Antibody recognition of an MmcQ/YjbR family protein

The target was an MmcQ/YjbR family DNA-binding protein from Alphaproteobacteria, and the binder was an antibody Fv. All structures and binding effects described here are model predictions, and experiments might show otherwise.

Target sequence: MTRTDLIALYEAAIAASGKYPRKGKANPYTSANGHMFSQINKDDQLGIRLPKARQQDLLDSHGAGPFKSYGATMRDYVCLTEEMLGDPALITALLDEGFAFVSAMPPGGKK

Starting design: VH: QVQLQQSGAELMKPGASVKISCKSTGYTFTSYDMEWIKQRPGHGLEWIGEIRIKNGDTNYNEKFKGKATFTADTSSNTAYMQLSSLTFEDSAVYYCAREAGTGTGGGMGYWGQGTSVTVSS VL: DIVMTQSPSSLSASLGGRVTITCKASQDVFGAVGWYQHRPGKGPRLLIHYGDNLQPGIPSRFSGGGSGRDYSFNISNLEPEDIATYYCLQYPDDKTFGGGTKLEIK

Binder residues carry H: or L: for the heavy or light chain, and target residues have no prefix. Numbering runs sequentially along each chain, without an antibody scheme.

In the starting design, H:D33, H:E50 and H:E99 formed salt bridges with K42, while H:K54 paired with D44. The light chain laid L:F30 against Y29, S31, H35 and M36, and gathered L:A32, L:Y50, L:Y91 and L:P92 around Y70. L:D93 and L:D94 met the loop bearing K25. Each mutant was built on and compared with the best design so far, called the working design.

1. The first mutant changed F to T at position L:30 and D to N at position L:94. The phenylalanine had covered the Y29 and M36 patch, and the aspartate had paired with K25. The predicted effect was strongly negative. No reliable pose emerged, so lost aromatic coverage and lost charge were both possible causes.

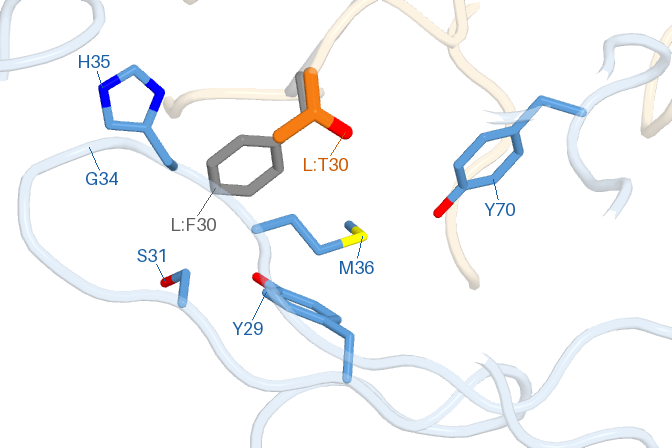
F to T at L:30 is overlaid on the earlier pose near Y29, H35 and M36, with the old side chain gray, the new orange and target residues blue. These views use one predicted model apiece and draw its polar contacts as dashes; a bond that most other predictions lack is treated as absent in the text.

2. The edits were R to K at position H:52 and G to E at position H:103. The arginine had rested on K42 near R3, and the glycine had made backbone hydrogen bonds with K42 and D43. The mutant scored far below the working design. Its placement was uncertain, though a new carboxylate near D43 may have been repelled.

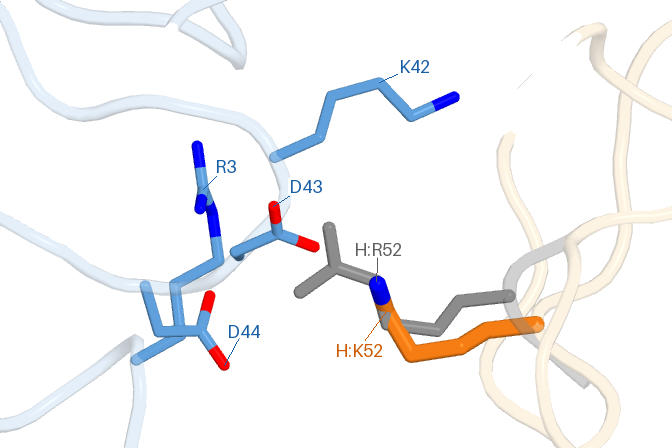
R to K at H:52 appears with R3, K42, D43 and D44.

3. This mutant combined G to V at position H:103, the backbone partner of K42 and D43, with N to R at position L:53, which had grazed A72. The modelled interaction got stronger, and both edits were kept. H:V103 packed against K68 and G71, while H:T104 shifted from K68 to K42 and D43. L:R53 only brushed A72 and T73, so repacking of the heavy loop was a plausible, unisolated cause.

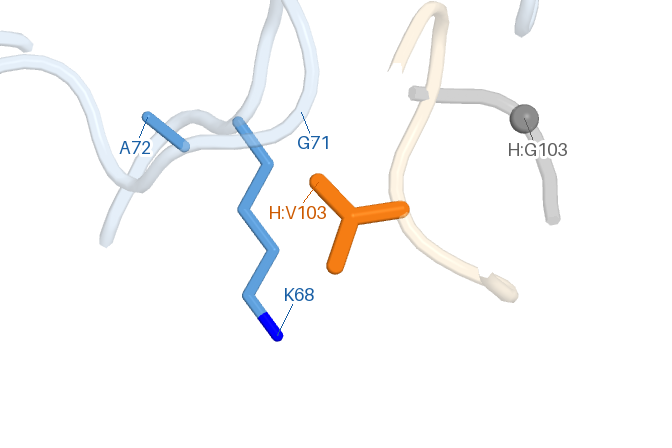
G to V at H:103 is shown near K68, G71 and A72, with the old binder overlaid on the new pose.

4. Y to T at position L:50 accompanied D to Q at position L:94. The tyrosine had lain against Y70, A72 and M74, and the aspartate had paired with K25. A large predicted loss followed. The complex could not be modelled with confidence, but threonine may have been too short to replace the ring.

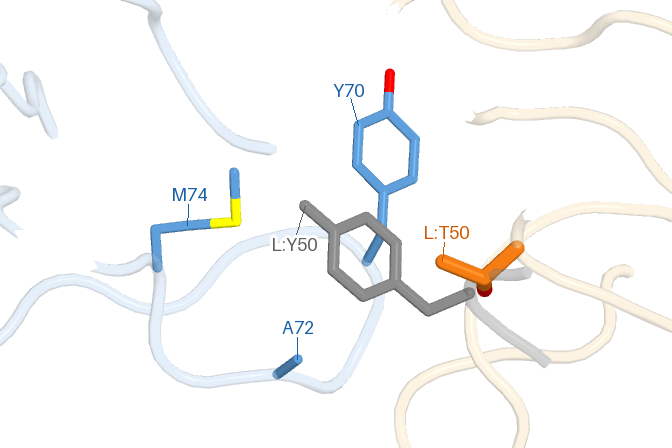
Y to T at L:50 appears beside Y70, A72 and M74.

5. Next came R to K at position H:52 and P to L at position L:92. The arginine had bonded to D44 and the K42 backbone near R3, and the proline had touched Y70. The calculation strongly favored the pair, which entered the working design. H:K52 kept the backbone bond but lacked the D44 bridge. L:L92 packed against Y29 and hydrogen-bonded to Y70 through its backbone, and L:Q27 gained a bond to Y29. Leucine's reach and freer backbone may have helped. The lysine's presence here also cast suspicion on the glutamate in mutant 2.

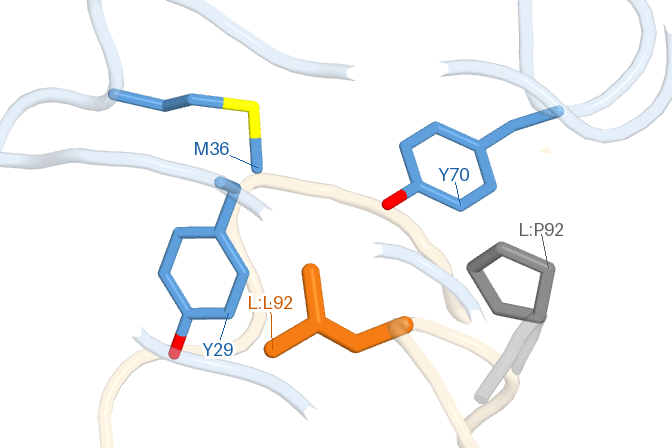
P to L at L:92 is shown with Y29, M36 and Y70, the old binder superposed on the new pose.

6. D to T at position H:33 was paired with L to Y at position L:92. The aspartate had formed a salt bridge with K42, and the leucine had met Y29 and Y70. The modelled interaction got much weaker. Without a dependable pose, the missing charge and the bulkier ring remained equally plausible explanations.

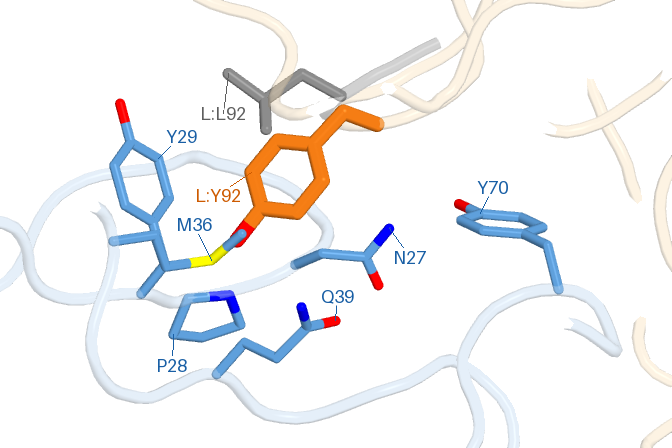
L to Y at L:92 is drawn among N27, Y29, M36 and Y70.

7. The edits were G to D at position H:101 and Y to P at position L:91. The glycine had skimmed K42, Y70 and G71, while the tyrosine had packed against Y70 and bonded to its backbone. The predicted loss was large. H:D101 found no lasting partner, and L:P91 touched Y70 without the hydrogen bond. Bonds from L:L92 to Y70 and L:D93 to A26 also vanished, suggesting that proline distorted the loop, although H:T104 gained backbone bonds.

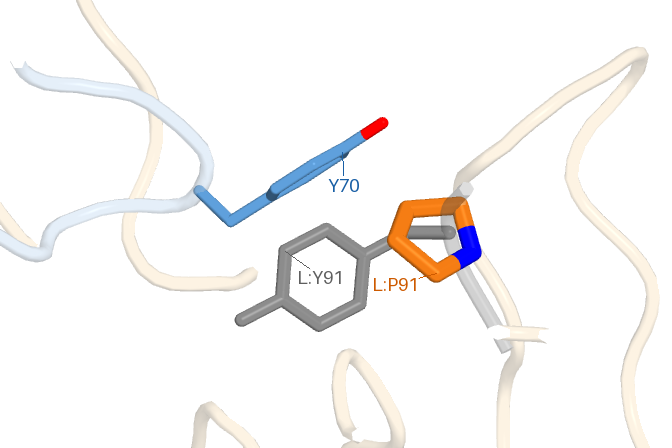
Y to P at L:91 appears next to Y70.

8. This mutant changed D to G at position L:52, which had no stable target contact, and D to N at position L:94, by now only grazing K25 and A26. It scored above the working design and replaced it. L:G52 remained out of contact and L:N94 brushed A26. L:R53 settled against A72, while L:L92 lost its Y70 bond. These contacts did not clearly explain the gain, but the asparagine's presence pointed toward the threonine as the problem in mutant 1.

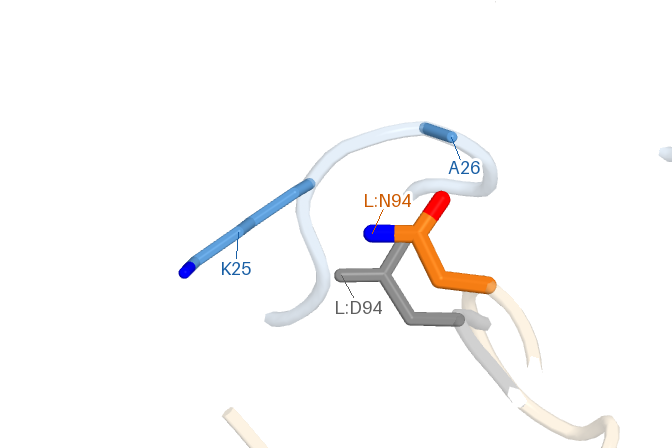
D to N at L:94 is shown beside K25 and A26.

9. D to Q at position H:33 came with Y to M at position L:50, replacing a salt bridge partner of K42 and the ring against Y70, A72 and M74. The predicted effect was negative. H:Q33 scarcely reached K42, which also lost its bridges to H:E35 and H:E99, and L:M50 retained only Y70. Both a disrupted acidic cluster and reduced packing could have contributed.

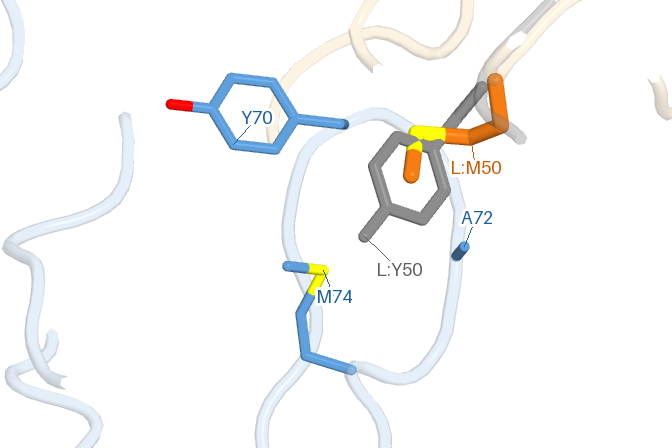
Y to M at L:50 is drawn with Y70, A72 and M74.

10. The edits were Y to K at position L:50 and L to E at position L:92. The tyrosine had covered Y70, A72 and M74, and the leucine had touched Y29. The calculation strongly disfavored this mutant. It gave no trustworthy pose, and charged groups probably suited these largely nonpolar surfaces poorly.

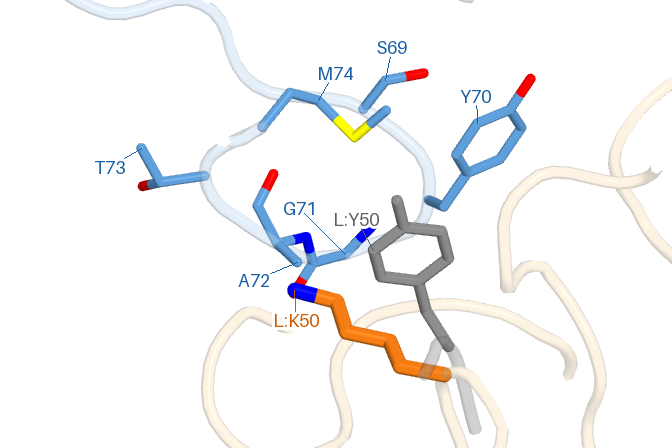
Y to K at L:50 is overlaid on the earlier pose near Y70, A72 and M74.

11. A to T at position L:32 joined N to E at position L:94. The alanine had packed against Y70, and the asparagine had lightly touched A26. The predicted effect was about neutral, and neither edit was kept. L:T32 still met Y70, while L:E94 only grazed K25, which lost its salt bridge to L:D1. Added contacts from L:F30 to G34 and L:L92 to Y70 may have offset that loss.

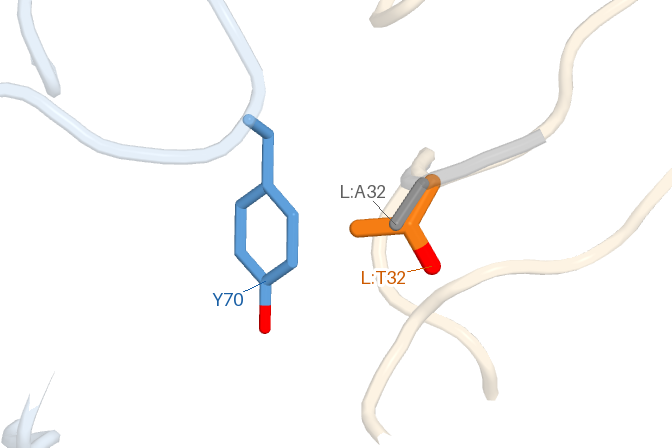
A to T at L:32 appears beside Y70.

12. This mutant changed E to I at position H:35, a salt bridge partner of K42, and F to H at position L:30, which had spanned Y29, S31, H35 and M36. The modelled interaction got weaker. H:I35 made no persistent contact, and L:H30 kept only M36. The missing acid, the smaller and more polar ring, or both could have been responsible.

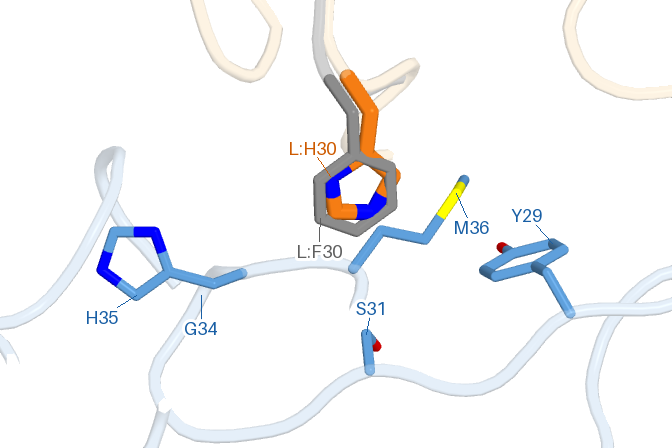
F to H at L:30 is shown with Y29, S31, H35 and M36.

13. G to V at position H:105 accompanied L to I at position L:92. The glycine had brushed G71, and the leucine had rested on Y29. The mutant scored far below the working design. H:V105 still brushed G71, while L:I92 met M36 and Y70 instead of Y29. Both new side chains branch close to the backbone and may have strained their loops, though the contacts alone hardly explained so large a loss.

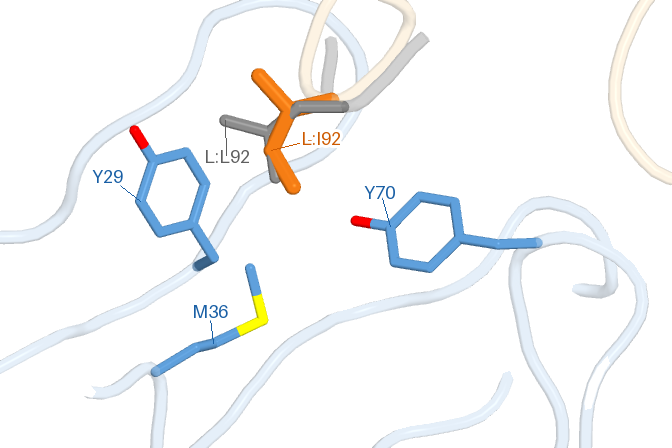
L to I at L:92 is drawn among Y29, M36 and Y70.

14. The edits were V to Y at position H:103 and T to D at position H:104, which by then only skimmed K68 and G71, respectively. The modelled interaction was essentially unchanged, and the working design stood. Each new residue made glancing contact with G71, suggesting that this loop tip now contributed little.

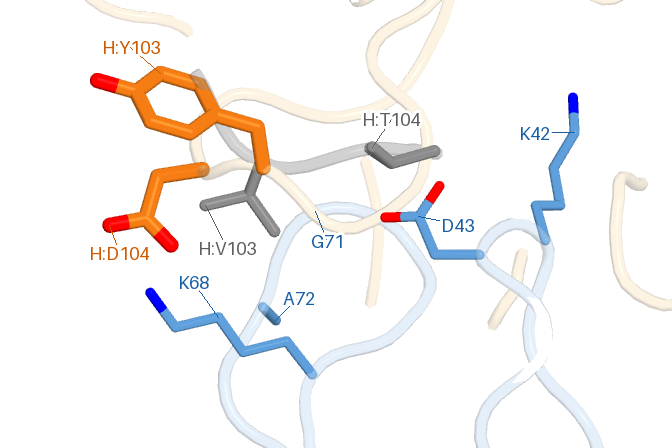
V to Y at H:103 and T to D at H:104 appear with K42, D43, K68 and G71.

15. F to Y at position L:30 was combined with Y to H at position L:50. The old rings had covered the Y29 and M36 patch and the Y70, A72 and M74 patch, respectively. The predicted effect was strongly negative. L:Y30 kept its packing and added a hydrogen bond to S31, L:L92 gained backbone bonds, and L:H50 lost A72. Burying more polar rings may have cost more than the new bonds returned.

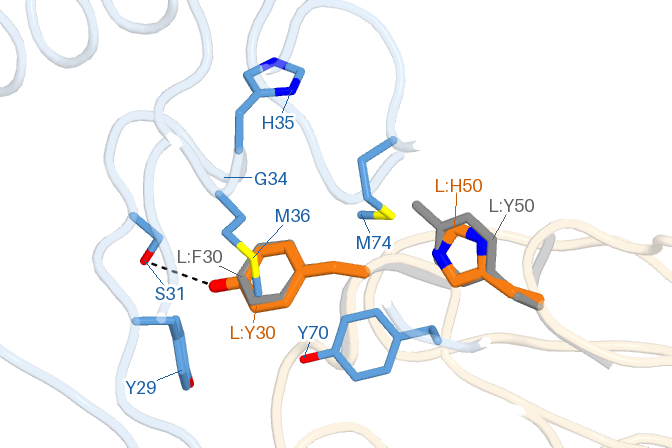
F to Y at L:30 and Y to H at L:50 are shown with Y29, S31, M36, Y70 and M74.

16. This mutant changed F to M at position L:30 and D to Y at position L:93. The phenylalanine had lain over the Y29 and M36 patch, while the aspartate had touched G24 and bonded to the backbone of K25, A26 and N27. The result was a large predicted loss. No convincing pose was found, but tyrosine probably could not reproduce the compact carboxylate's bonds, nor methionine the flat ring.

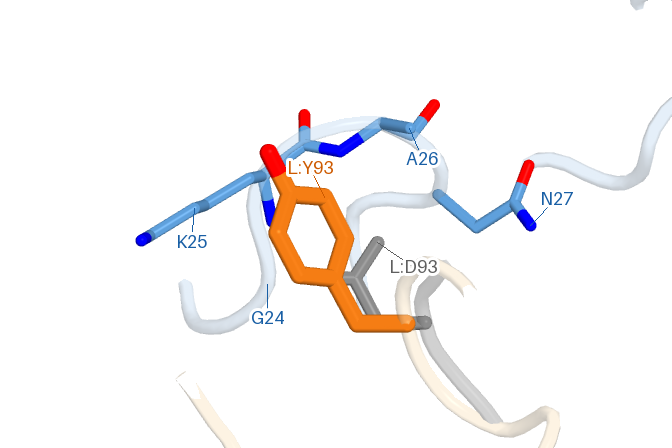
D to Y at L:93 is overlaid on the earlier pose beside G24, K25, A26 and N27.

17. F to H at position L:30 came with L to F at position L:92. Both old residues had touched Y29, and L:F30 also S31, H35 and M36. The pair was strongly disfavored by the calculation. L:H30 again held only M36, although L:F92 reached Y29, M36 and Y70. The loss exceeded that of mutant 12, hinting that the larger residue at L:92 carried its own cost.

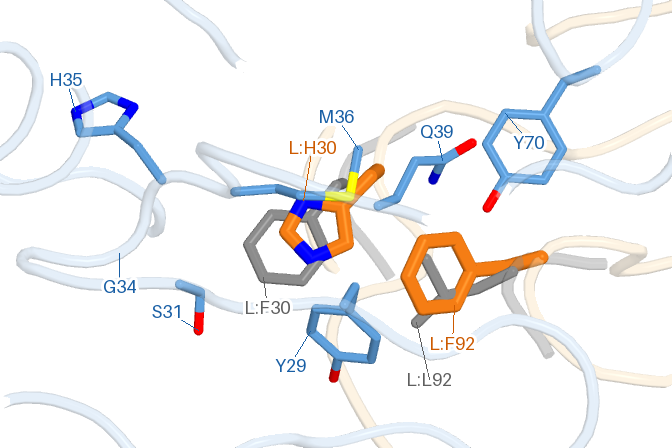
L to F at L:92 and F to H at L:30 appear among Y29, H35, M36 and Y70.

The best design overall was mutant 8, which scored far above the start in the calculation. It carried H:K52, H:V103, L:G52, L:R53, L:L92 and L:N94, accumulated from mutants 3, 5 and 8.

Final design: VH: QVQLQQSGAELMKPGASVKISCKSTGYTFTSYDMEWIKQRPGHGLEWIGEIKIKNGDTNYNEKFKGKATFTADTSSNTAYMQLSSLTFEDSAVYYCAREAGTVTGGGMGYWGQGTSVTVSS VL: DIVMTQSPSSLSASLGGRVTITCKASQDVFGAVGWYQHRPGKGPRLLIHYGGRLQPGIPSRFSGGGSGRDYSFNISNLEPEDIATYYCLQYLDNKTFGGGTKLEIK

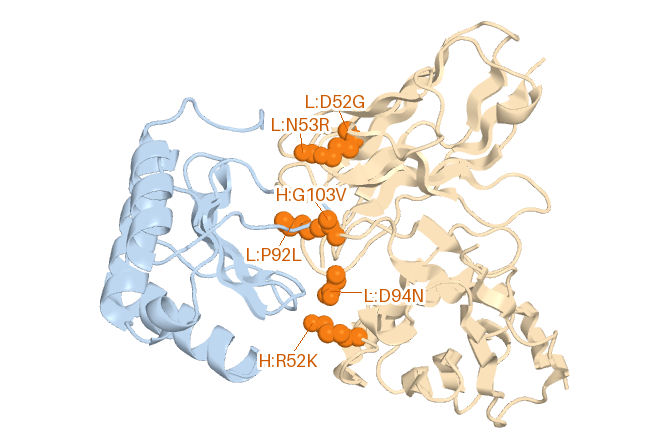
The whole final complex is shown with the target pale blue, the binder pale orange and side chains that differ from the start as orange spheres.

For this target, the predictions favored an acidic cluster around K42, supplied by H:D33, H:E35, H:E50 and H:E99, together with close packing by the light chain. That packing called for phenylalanine at L:30 over Y29 and M36, tyrosines at L:50 and L:91 around Y70, and leucine at L:92 against Y29. Aspartate at L:93 held the backbone from K25 to N27. Because edits came in pairs, these individual preferences remain inferences.

The predictions left some freedom at L:32, L:94 and, in the final setting, H:103 and H:104. They disfavored mutants that removed acids around K42, put smaller, more polar or nonaromatic side chains at L:30 or L:50, or placed aromatic, charged or beta-branched residues at L:92. Extra hydrogen bonds or contacts were no assurance of a predicted gain.